Side-chain swaps in a minibinder against a Vibrio BspA family protein

The target is a BspA family leucine-rich repeat surface protein from Vibrio, possibly a single domain of it.

Target sequence: MKKTIIALSLMAGIANAQQFVAVINAKYTTKEPQAPQPPVHQCVGDQLTRAELDVLIANGDDVTKACVGEIEDFSFLLTGYPQFNQDISNWDMSSAKNLSNFMTQPMAQDPDFDIDISNWDVSNVENFDMFLYVNLDYPHDLSSWDTSSATTWLDFYYKGFFQAPIEHIPPKFR

Starting binder sequence: LKELIKEYEEMMDEQRDIIDEVVMELMAVKKEGKDDPETKQRIADLRAELIVLFGELNALMNEWRALKAMEAALQ

The two are predicted to dock like this:
């Protein structure tokens, strides 16, 4: 108790003026960070083509750290893989243009894809057709997605049967 | 051109109606909650049917979209 208070007082700046100057100098001698963009995605291996990614998924290989940053077409990627539940939340989606039918798993509950992809950069995606159509209770909030490049989103969700809050759907697609 | 676009819109609506029927059957079978091999097989068959129906709907949507682009270019 007393040692913690004394140490905190000394660190708060009376005895630490030179440390304060060093911290200030270290901050200011790093030139203004050039586009201070830490890589959002640390991936392992070579950049994949769509065809190579398809093979990995078909084999059941671990794709959680796959380098997908050059892929534009993700349409139907998970079609026929109803058990796919790998954490792909950290994929670099910044080149993606087509997400149509991405999770074509028919209907709910055993187990539906539930990975949180709300942080994906979808700002270049043009085609969102049927994206949630087959996932009636997708549990994550996609309302913050930048949908400004979207040109088509037919049946983005299954309106008659969608069971998650409508507020989770991007406003443009409601 | 307008007639062809309308024909695709009608085919898309018909496809959605078929999908709705299969979805209603799948949900009814799952709601019964039976855990036997026959029920599991029925669920798998209905899911396989829906994959085909979704692919067909998407193909219709792609053709419809191409026709709409052509119509816009002729304006």
């Amino acid at each position: 108790m007393k040692k913690t208070i004394i140490a905190l007082s000394l660190m708060a700046g009376i005895a630490n003026a030179q440390q304060f100057v060093a911290v200030i100098n270290a901050k200011y001698t790093t030139k203004e960070p050039q586009a201070p963009q830490p890589p959002v995605h640390q991936c392992v291996g070579d950049q994949l083509t769509r065809a190579e990614l398809d093979v990995l998924i078909a084999n059941g290989d671990d794709v959680t750290k796959a380098c997908v940053g050059e892929i534009e077409d993700f349409s139907f990627l998970l079609t026929g893989y109803p058990q796919f539940n790998q954490d792909i939340s950290n994929w670099d989606m910044s080149s993606a243009k087509n997400l149509s039918n991405f999770m074509t798993q028919p209907m709910a509950q055993d187990p539906d894809f539930d990975i949180d992809i709300s942080n994906w950069d979808v700002s270049n995606v043009e085609n969102f057709d049927m994206f949630l159509y087959v996932n009636l209770d997708y549990p994550h909030d996609l309302s913050s997605w930048d949908t400004s490049s979207a040109t088509t989103w037919l049946d983005f969700y299954y309106k008659g049967f969608f069971q998650a809050p409508i507020e989770h759907i991007p406003p443009k697609f409601r | 051109l307008k007639e062809l676009i309308k024909e695709y819109e009608e085919m898309m609506d018909e496809q959605r109606d078929i999908i709705d029927e299969v979805v209603m059957e799948l949900m009814a079978v799952k709601k019964e909650g039976k855990d036997d091999p026959e029920t599991k097989q029925r669920i798998a068959d209905l899911r396989a049917e829906l994959i085909v129906l979704f692919g067909e709907l998407n193909a219709l949507m792609n053709e419809w979209r191409a026709l709409k682009a052509m119509e816009a270019a002729l304006q």

All structures and effects described here are computed, and none has been confirmed by experiment.

Introduced into the starting binder, the swap R65M produces a predicted loss in binding. On the binder's second helix, R65 forms a salt bridge with target D129 and a hydrogen bond with target T152. Methionine cannot replace these polar links, which probably explains the loss, although the variant cannot be placed reliably on the target. The starting design remains the parent, meaning the best design so far and the basis of the next variant.

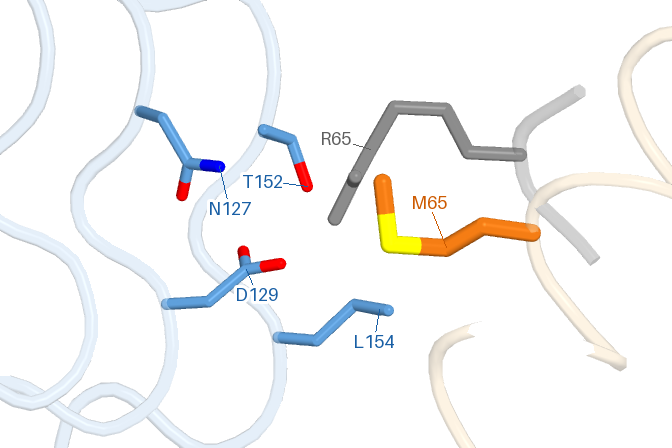
R65M near target N127, D129, T152 and L154, with the old side chain gray, the new one orange and target residues blue. In every panel, a dashed line is a polar contact in that particular model; the discussion ignores those that don't recur across predictions.

The model suggests that G55K leaves affinity higher than before. Glycine at this second-helix position only grazes target F76, whereas lysine lays its long side chain against the ring. Binder I51 also gains a contact with target T79. The benefit may come from the added packing and from lysine's greater tendency to form a helix. This variant becomes the parent.

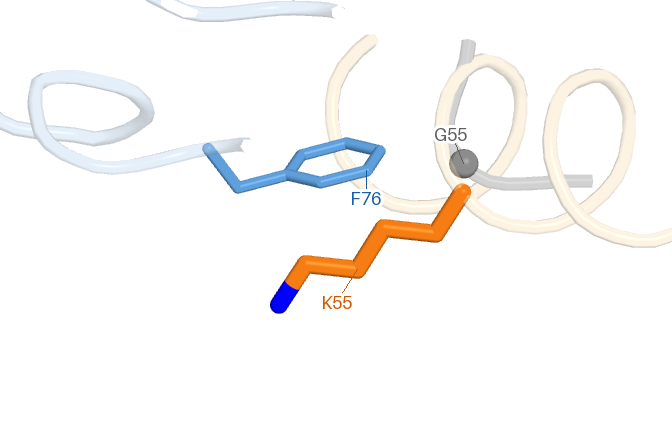
G55K beside target F76.

R16K appears strongly detrimental to predicted binding. From the binder's first helix, R16 makes a salt bridge with target D155, and with lysine there the complex has no dependable geometry. Since the charge is unchanged, the site probably needs arginine's longer reach or its broad, hydrogen-bonding tip. The parent keeps R16.

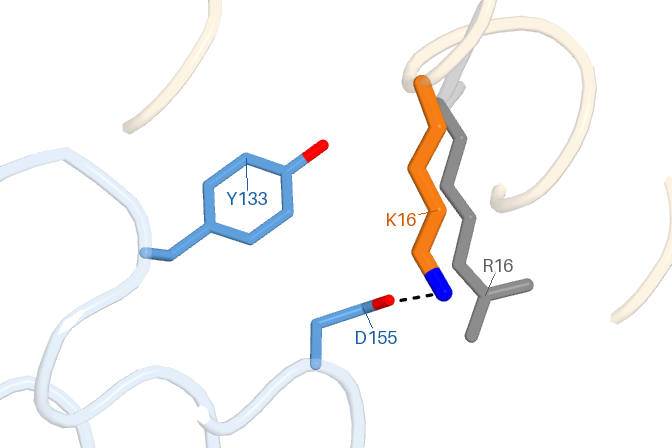
R16K with target Y133 and D155.

Between the parent and the F54L variant, neither is predicted to be the better binder. F54 sits midway along the binder's second helix, against target T104, P106, M130, Y133 and V134. Leucine keeps all of these except P106, which suggests that a smaller nonpolar side chain suffices and the aromatic ring is dispensable. The swap is not carried forward.

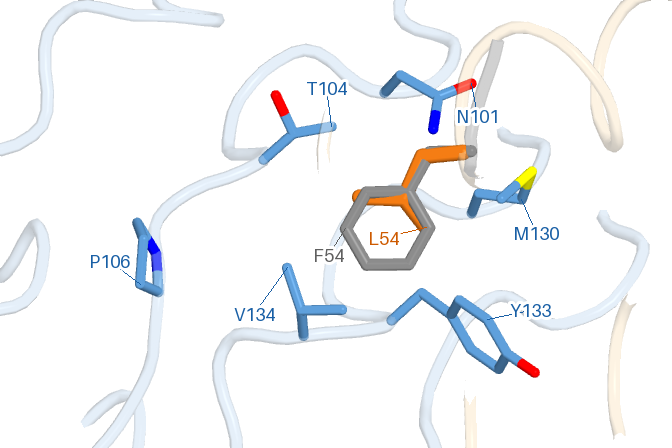
F54L among target N101, T104, P106, M130, Y133 and V134.

Engineered into the parent, M27T/R47W loosens binding in the model. On the first helix, threonine gives up methionine's contact with target F161. On the second, tryptophan keeps arginine's contact with target P106, adds P82 and Q105, and hydrogen-bonds to the T79 backbone. Nearby packing shifts too: binder L50 and I51 both leave target P106, I51 reaches target G80, and binder V23 trades target Y158 for V134. The losses may outweigh the new contacts, but neither swap can be blamed alone. Both are dropped.

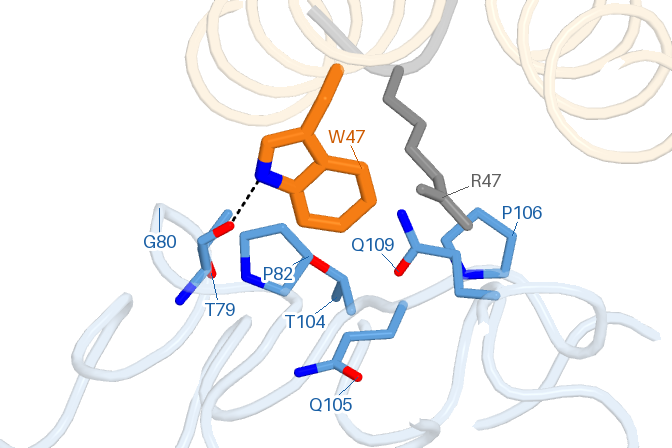
R47W with target T79, G80, P82, T104, Q105, P106 and Q109.

Placed in the parent, M61K produces a large loss in computed binding. On the binder's second helix, M61 rests against target D129, M130, L154 and D155. The acidic neighbors might seem to invite a lysine, yet the variant yields no trustworthy arrangement. A likely reason is that the nonpolar surface of target M130 and L154 is a costly place to bury a charge. Methionine stays.

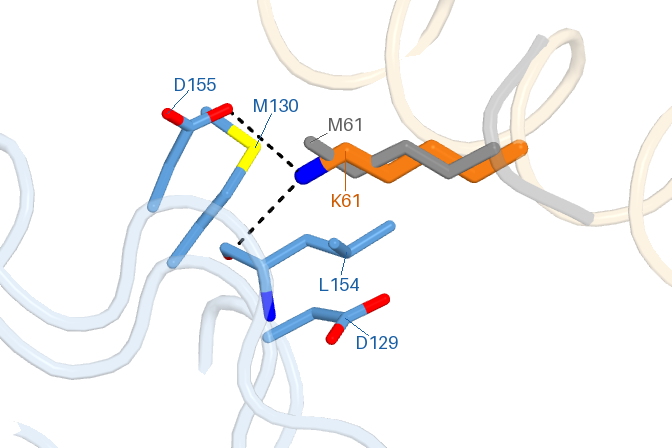
M61K among target D129, M130, L154 and D155.

According to the model, K30W/N58F leaves affinity far lower than before. On the first helix, K30 only brushes target M107, Q109 and D110, while tryptophan settles against M107 and Q109. On the second, phenylalanine keeps asparagine's contact with target F76 and adds N101. However, the contacts that arrived with G55K disappear, as binder K55 leaves target F76 and binder I51 leaves target T79. Added bulk may be displacing useful neighbors, though the two swaps are not tested separately. The parent is unchanged.

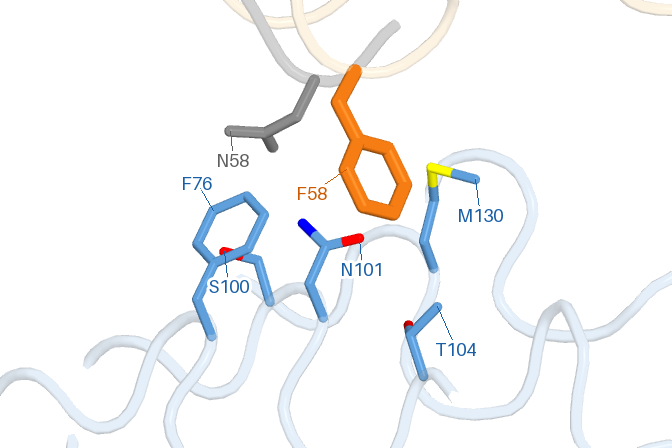
N58F with target F76, S100, N101, T104 and M130.

In the prediction, I19M appears highly detrimental to binding. Both side chains reach from the first helix to target Y133. Elsewhere, binder R47 gains target A108 and binder I51 loses target T79. These small shifts do not explain so large a drop, although the branched, less flexible isoleucine may fit the tyrosine better. I19 is retained.

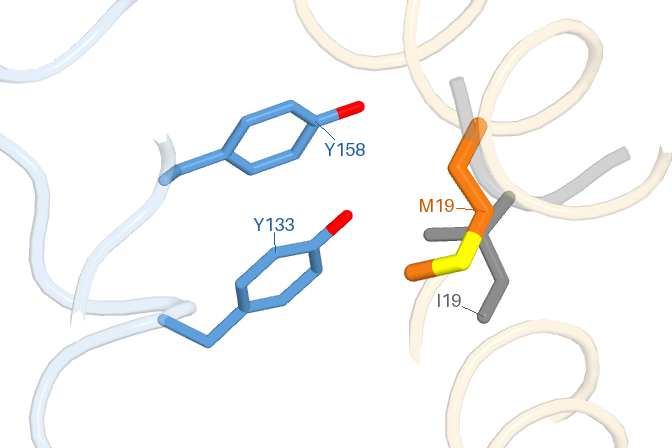
I19M beside target Y133 and Y158.

Of the parent and the N58M variant, the better predicted binder is the parent, by a wide margin. Methionine touches target F76 just as asparagine does, and binder R47 picks up target A108, so the contacts offer no clear cause. Binder position 58 may prefer a compact polar amide to a longer nonpolar chain, which would also fit the result for K30W/N58F. Asparagine stays.

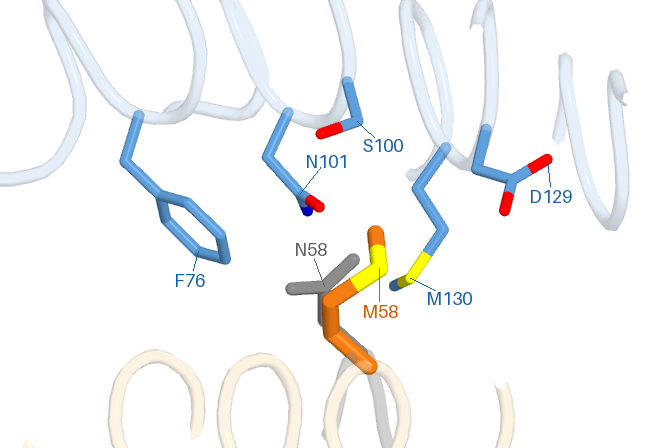
N58M with target F76, S100, N101, D129 and M130.

Built into the parent, R47Y/R65K is expected to tighten binding. Both swaps lie on the second helix. Where R47 leans on target P106, tyrosine spreads across target P82, Q105 and P106 and hydrogen-bonds to the P106 backbone. Aromatic rings generally sit well against prolines. Binder K65 keeps the salt bridge with target D129 and loses the hydrogen bond to T152, while touching both T152 and L154.

The surroundings adjust as well. Binder V23 moves from target Y158 to V134, and binder I51 and F54 gain target G80 and Q105, respectively. Binder L26 loses target M107, and binder L50 loses target P106. The gain belongs to the pair, and both swaps enter the new parent.

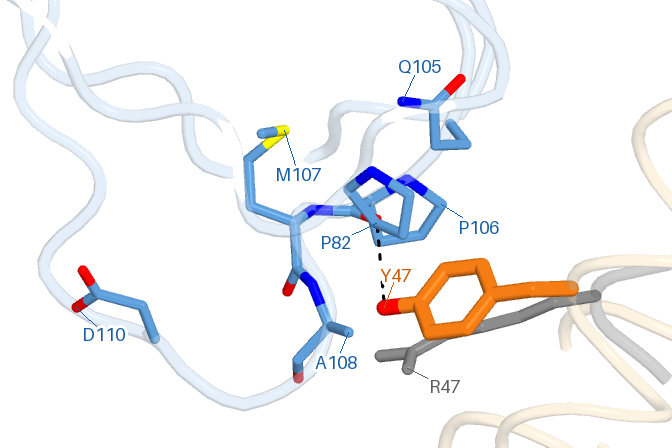
R47Y with target P82, Q105, P106, M107, A108 and D110.

Introduced into this parent, F54Y produces a loss in modelled binding. Tyrosine still meets target T104, M130, Y133 and V134, but neither it nor binder Y47 now reaches target Q105. Binder I51 loses target G80, while binder V23 regains target Y158. The added hydroxyl makes no evident hydrogen bond to the target and may be hard to accommodate at the end of a rigid ring. The swap is set aside.

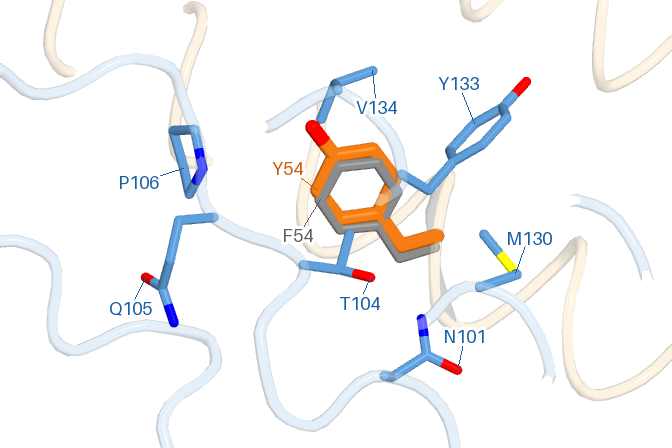
F54Y among target N101, T104, Q105, P106, M130, Y133 and V134.

The model suggests that F54K raises affinity. Lysine gives up phenylalanine's contacts with target Q105 and Y133 but still lies against M130 and V134, and it forms hydrogen bonds with target T104 and the M103 backbone. Binder D20, V23 and L50 gain target F161, Y158 and V134, respectively, while binder Y47 loses target Q105. Lysine's flexible stem plausibly supplies some of the packing that phenylalanine or leucine provides, while its amine reaches polar partners that tyrosine's hydroxyl does not engage. This variant becomes the parent.

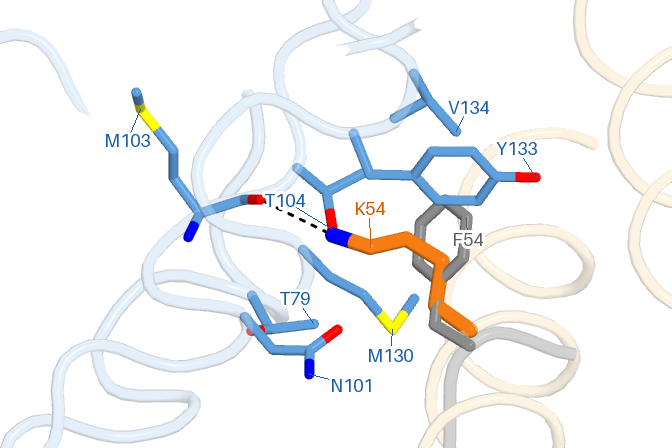
F54K with target T79, N101, M103, T104, M130, Y133 and V134.

K54N/N58E appears severely detrimental to computed binding. In the parent, K54 makes the hydrogen bonds just described, and N58, a helical turn away, touches target F76 and hydrogen-bonds to target N101. The variant's placement is too uncertain to show what replaces them. Asparagine may be too short at position 54, and glutamate may be a poor substitute for the neutral amide at 58, but their effects cannot be separated. Neither is kept.

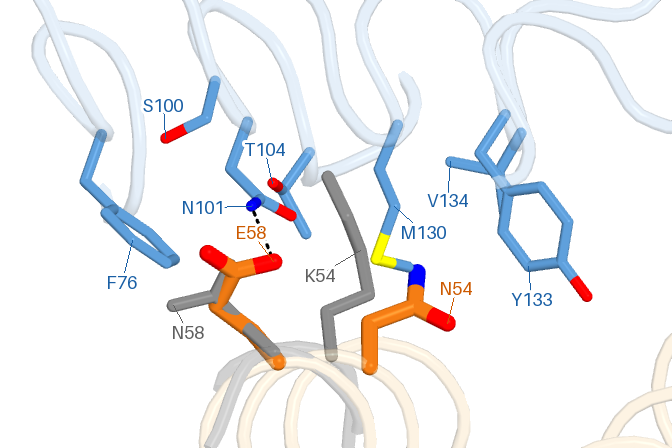
K54N/N58E with target F76, S100, N101, T104, M130, Y133 and V134.

Of the parent and the I19K variant, the parent is predicted to bind far better. Binder I19 covers target Y133, whereas the lysine variant finds no convincing position on the target. Burying a charge may be part of the cost. Since uncharged methionine also fares badly here, isoleucine's shape probably matters as well, and it remains in place.

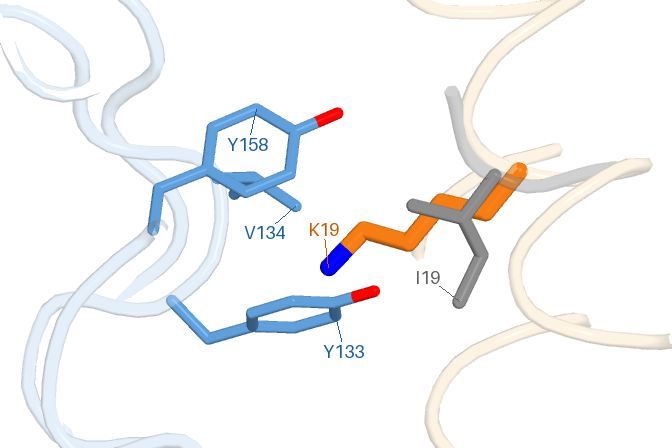
I19K laid onto the parent's pose, near target Y133, V134 and Y158.

Engineered into the parent, D20N preserves predicted binding. Like aspartate, asparagine at this first-helix position hydrogen-bonds to target Y158 and rests against target Y158 and F161. The negative charge therefore seems unnecessary, as a neutral amide can also partner a tyrosine. With no advantage from the swap, the parent keeps D20.

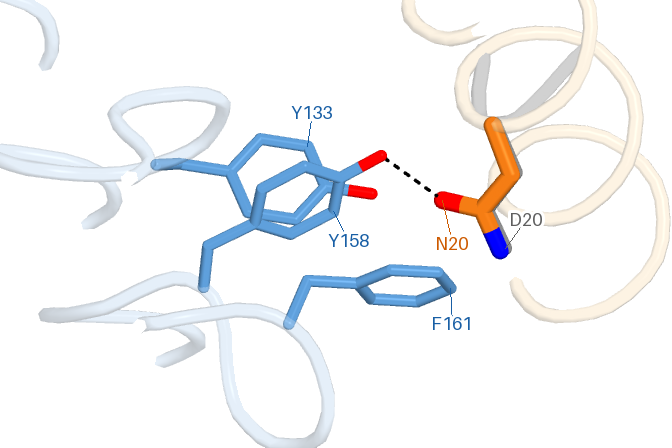
D20N beside target Y133, Y158 and F161.

Placed in the parent, D20T produces essentially no net change in modelled binding. Threonine keeps the hydrogen bond to target Y158 and the contact with target F161, though it no longer packs against Y158. Aspartate, asparagine and threonine all offer that hydrogen bond, which may be why they perform alike. D20 again stays.

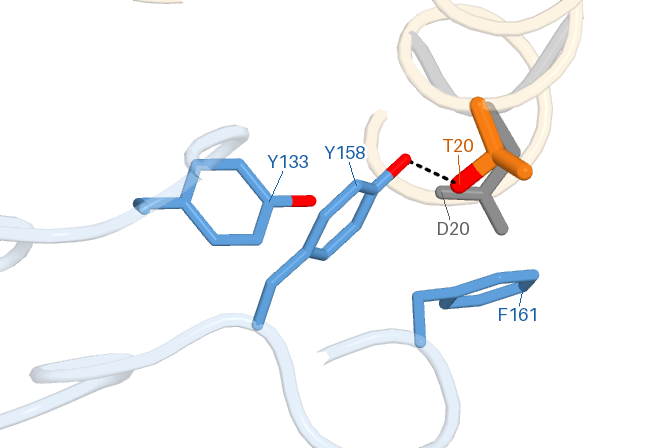
D20T beside target Y133, Y158 and F161.

The model indicates that L26E leaves affinity much lower than before. On the binder's first helix, L26 lies against target P106, and the glutamate variant gives no reliable bound structure. A proline ring offers nothing to offset the cost of stripping water from a carboxylate, which probably accounts for the drop. Leucine is retained.

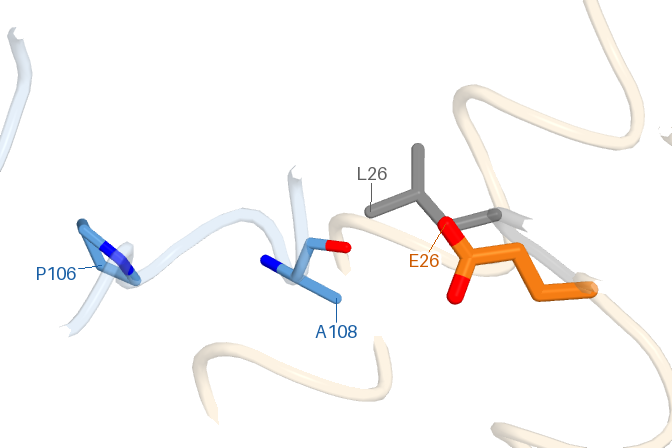
L26E near target P106 and A108.

The best design overall carries R47Y/F54K/G55K/R65K. It is predicted to bind far better than the starting design, and its interface is modelled with confidence.

Final binder sequence: LKELIKEYEEMMDEQRDIIDEVVMELMAVKKEGKDDPETKQRIADLYAELIVLKKELNALMNEWKALKAMEAALQ

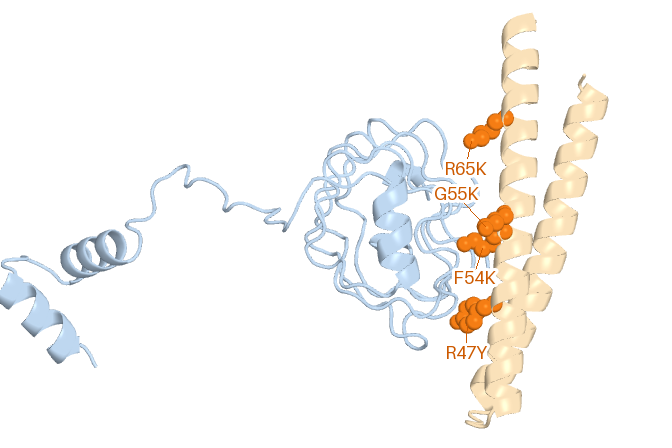
The final complex, with the target pale blue, the binder pale orange and the side chains of R47Y/F54K/G55K/R65K as orange spheres.

Against the loops of this target, the predictions favor two helices that combine fitted nonpolar packing with well-placed polar groups. On the binder's first helix, they favor arginine at 16 for target D155, isoleucine at 19 for target Y133 and leucine at 26 for target P106. Position 20 is more forgiving, accepting each of the small polar side chains tried as a hydrogen-bond partner for target Y158.

On the second helix, they favor lysine at 54, which both packs and hydrogen-bonds around target M103, T104 and M130, and lysine at 55 against target F76. Asparagine suits position 58, beside target N101, and methionine suits 61, over target M130 and L154. Tyrosine at 47, against target P82 and P106, is favored jointly with lysine at 65, which keeps a positive charge facing target D129.

The predictions argue against lysine at binder positions 16, 19 and 61, glutamate at 26, tyrosine at 54, and methionine at 19, 58 and 65. They also disfavor the paired swaps M27T/R47W, K30W/N58F and K54N/N58E. On this surface, neither chemical similarity nor extra contacts ensure a favorable prediction, so a new side chain is best judged together with what its neighbors keep or lose.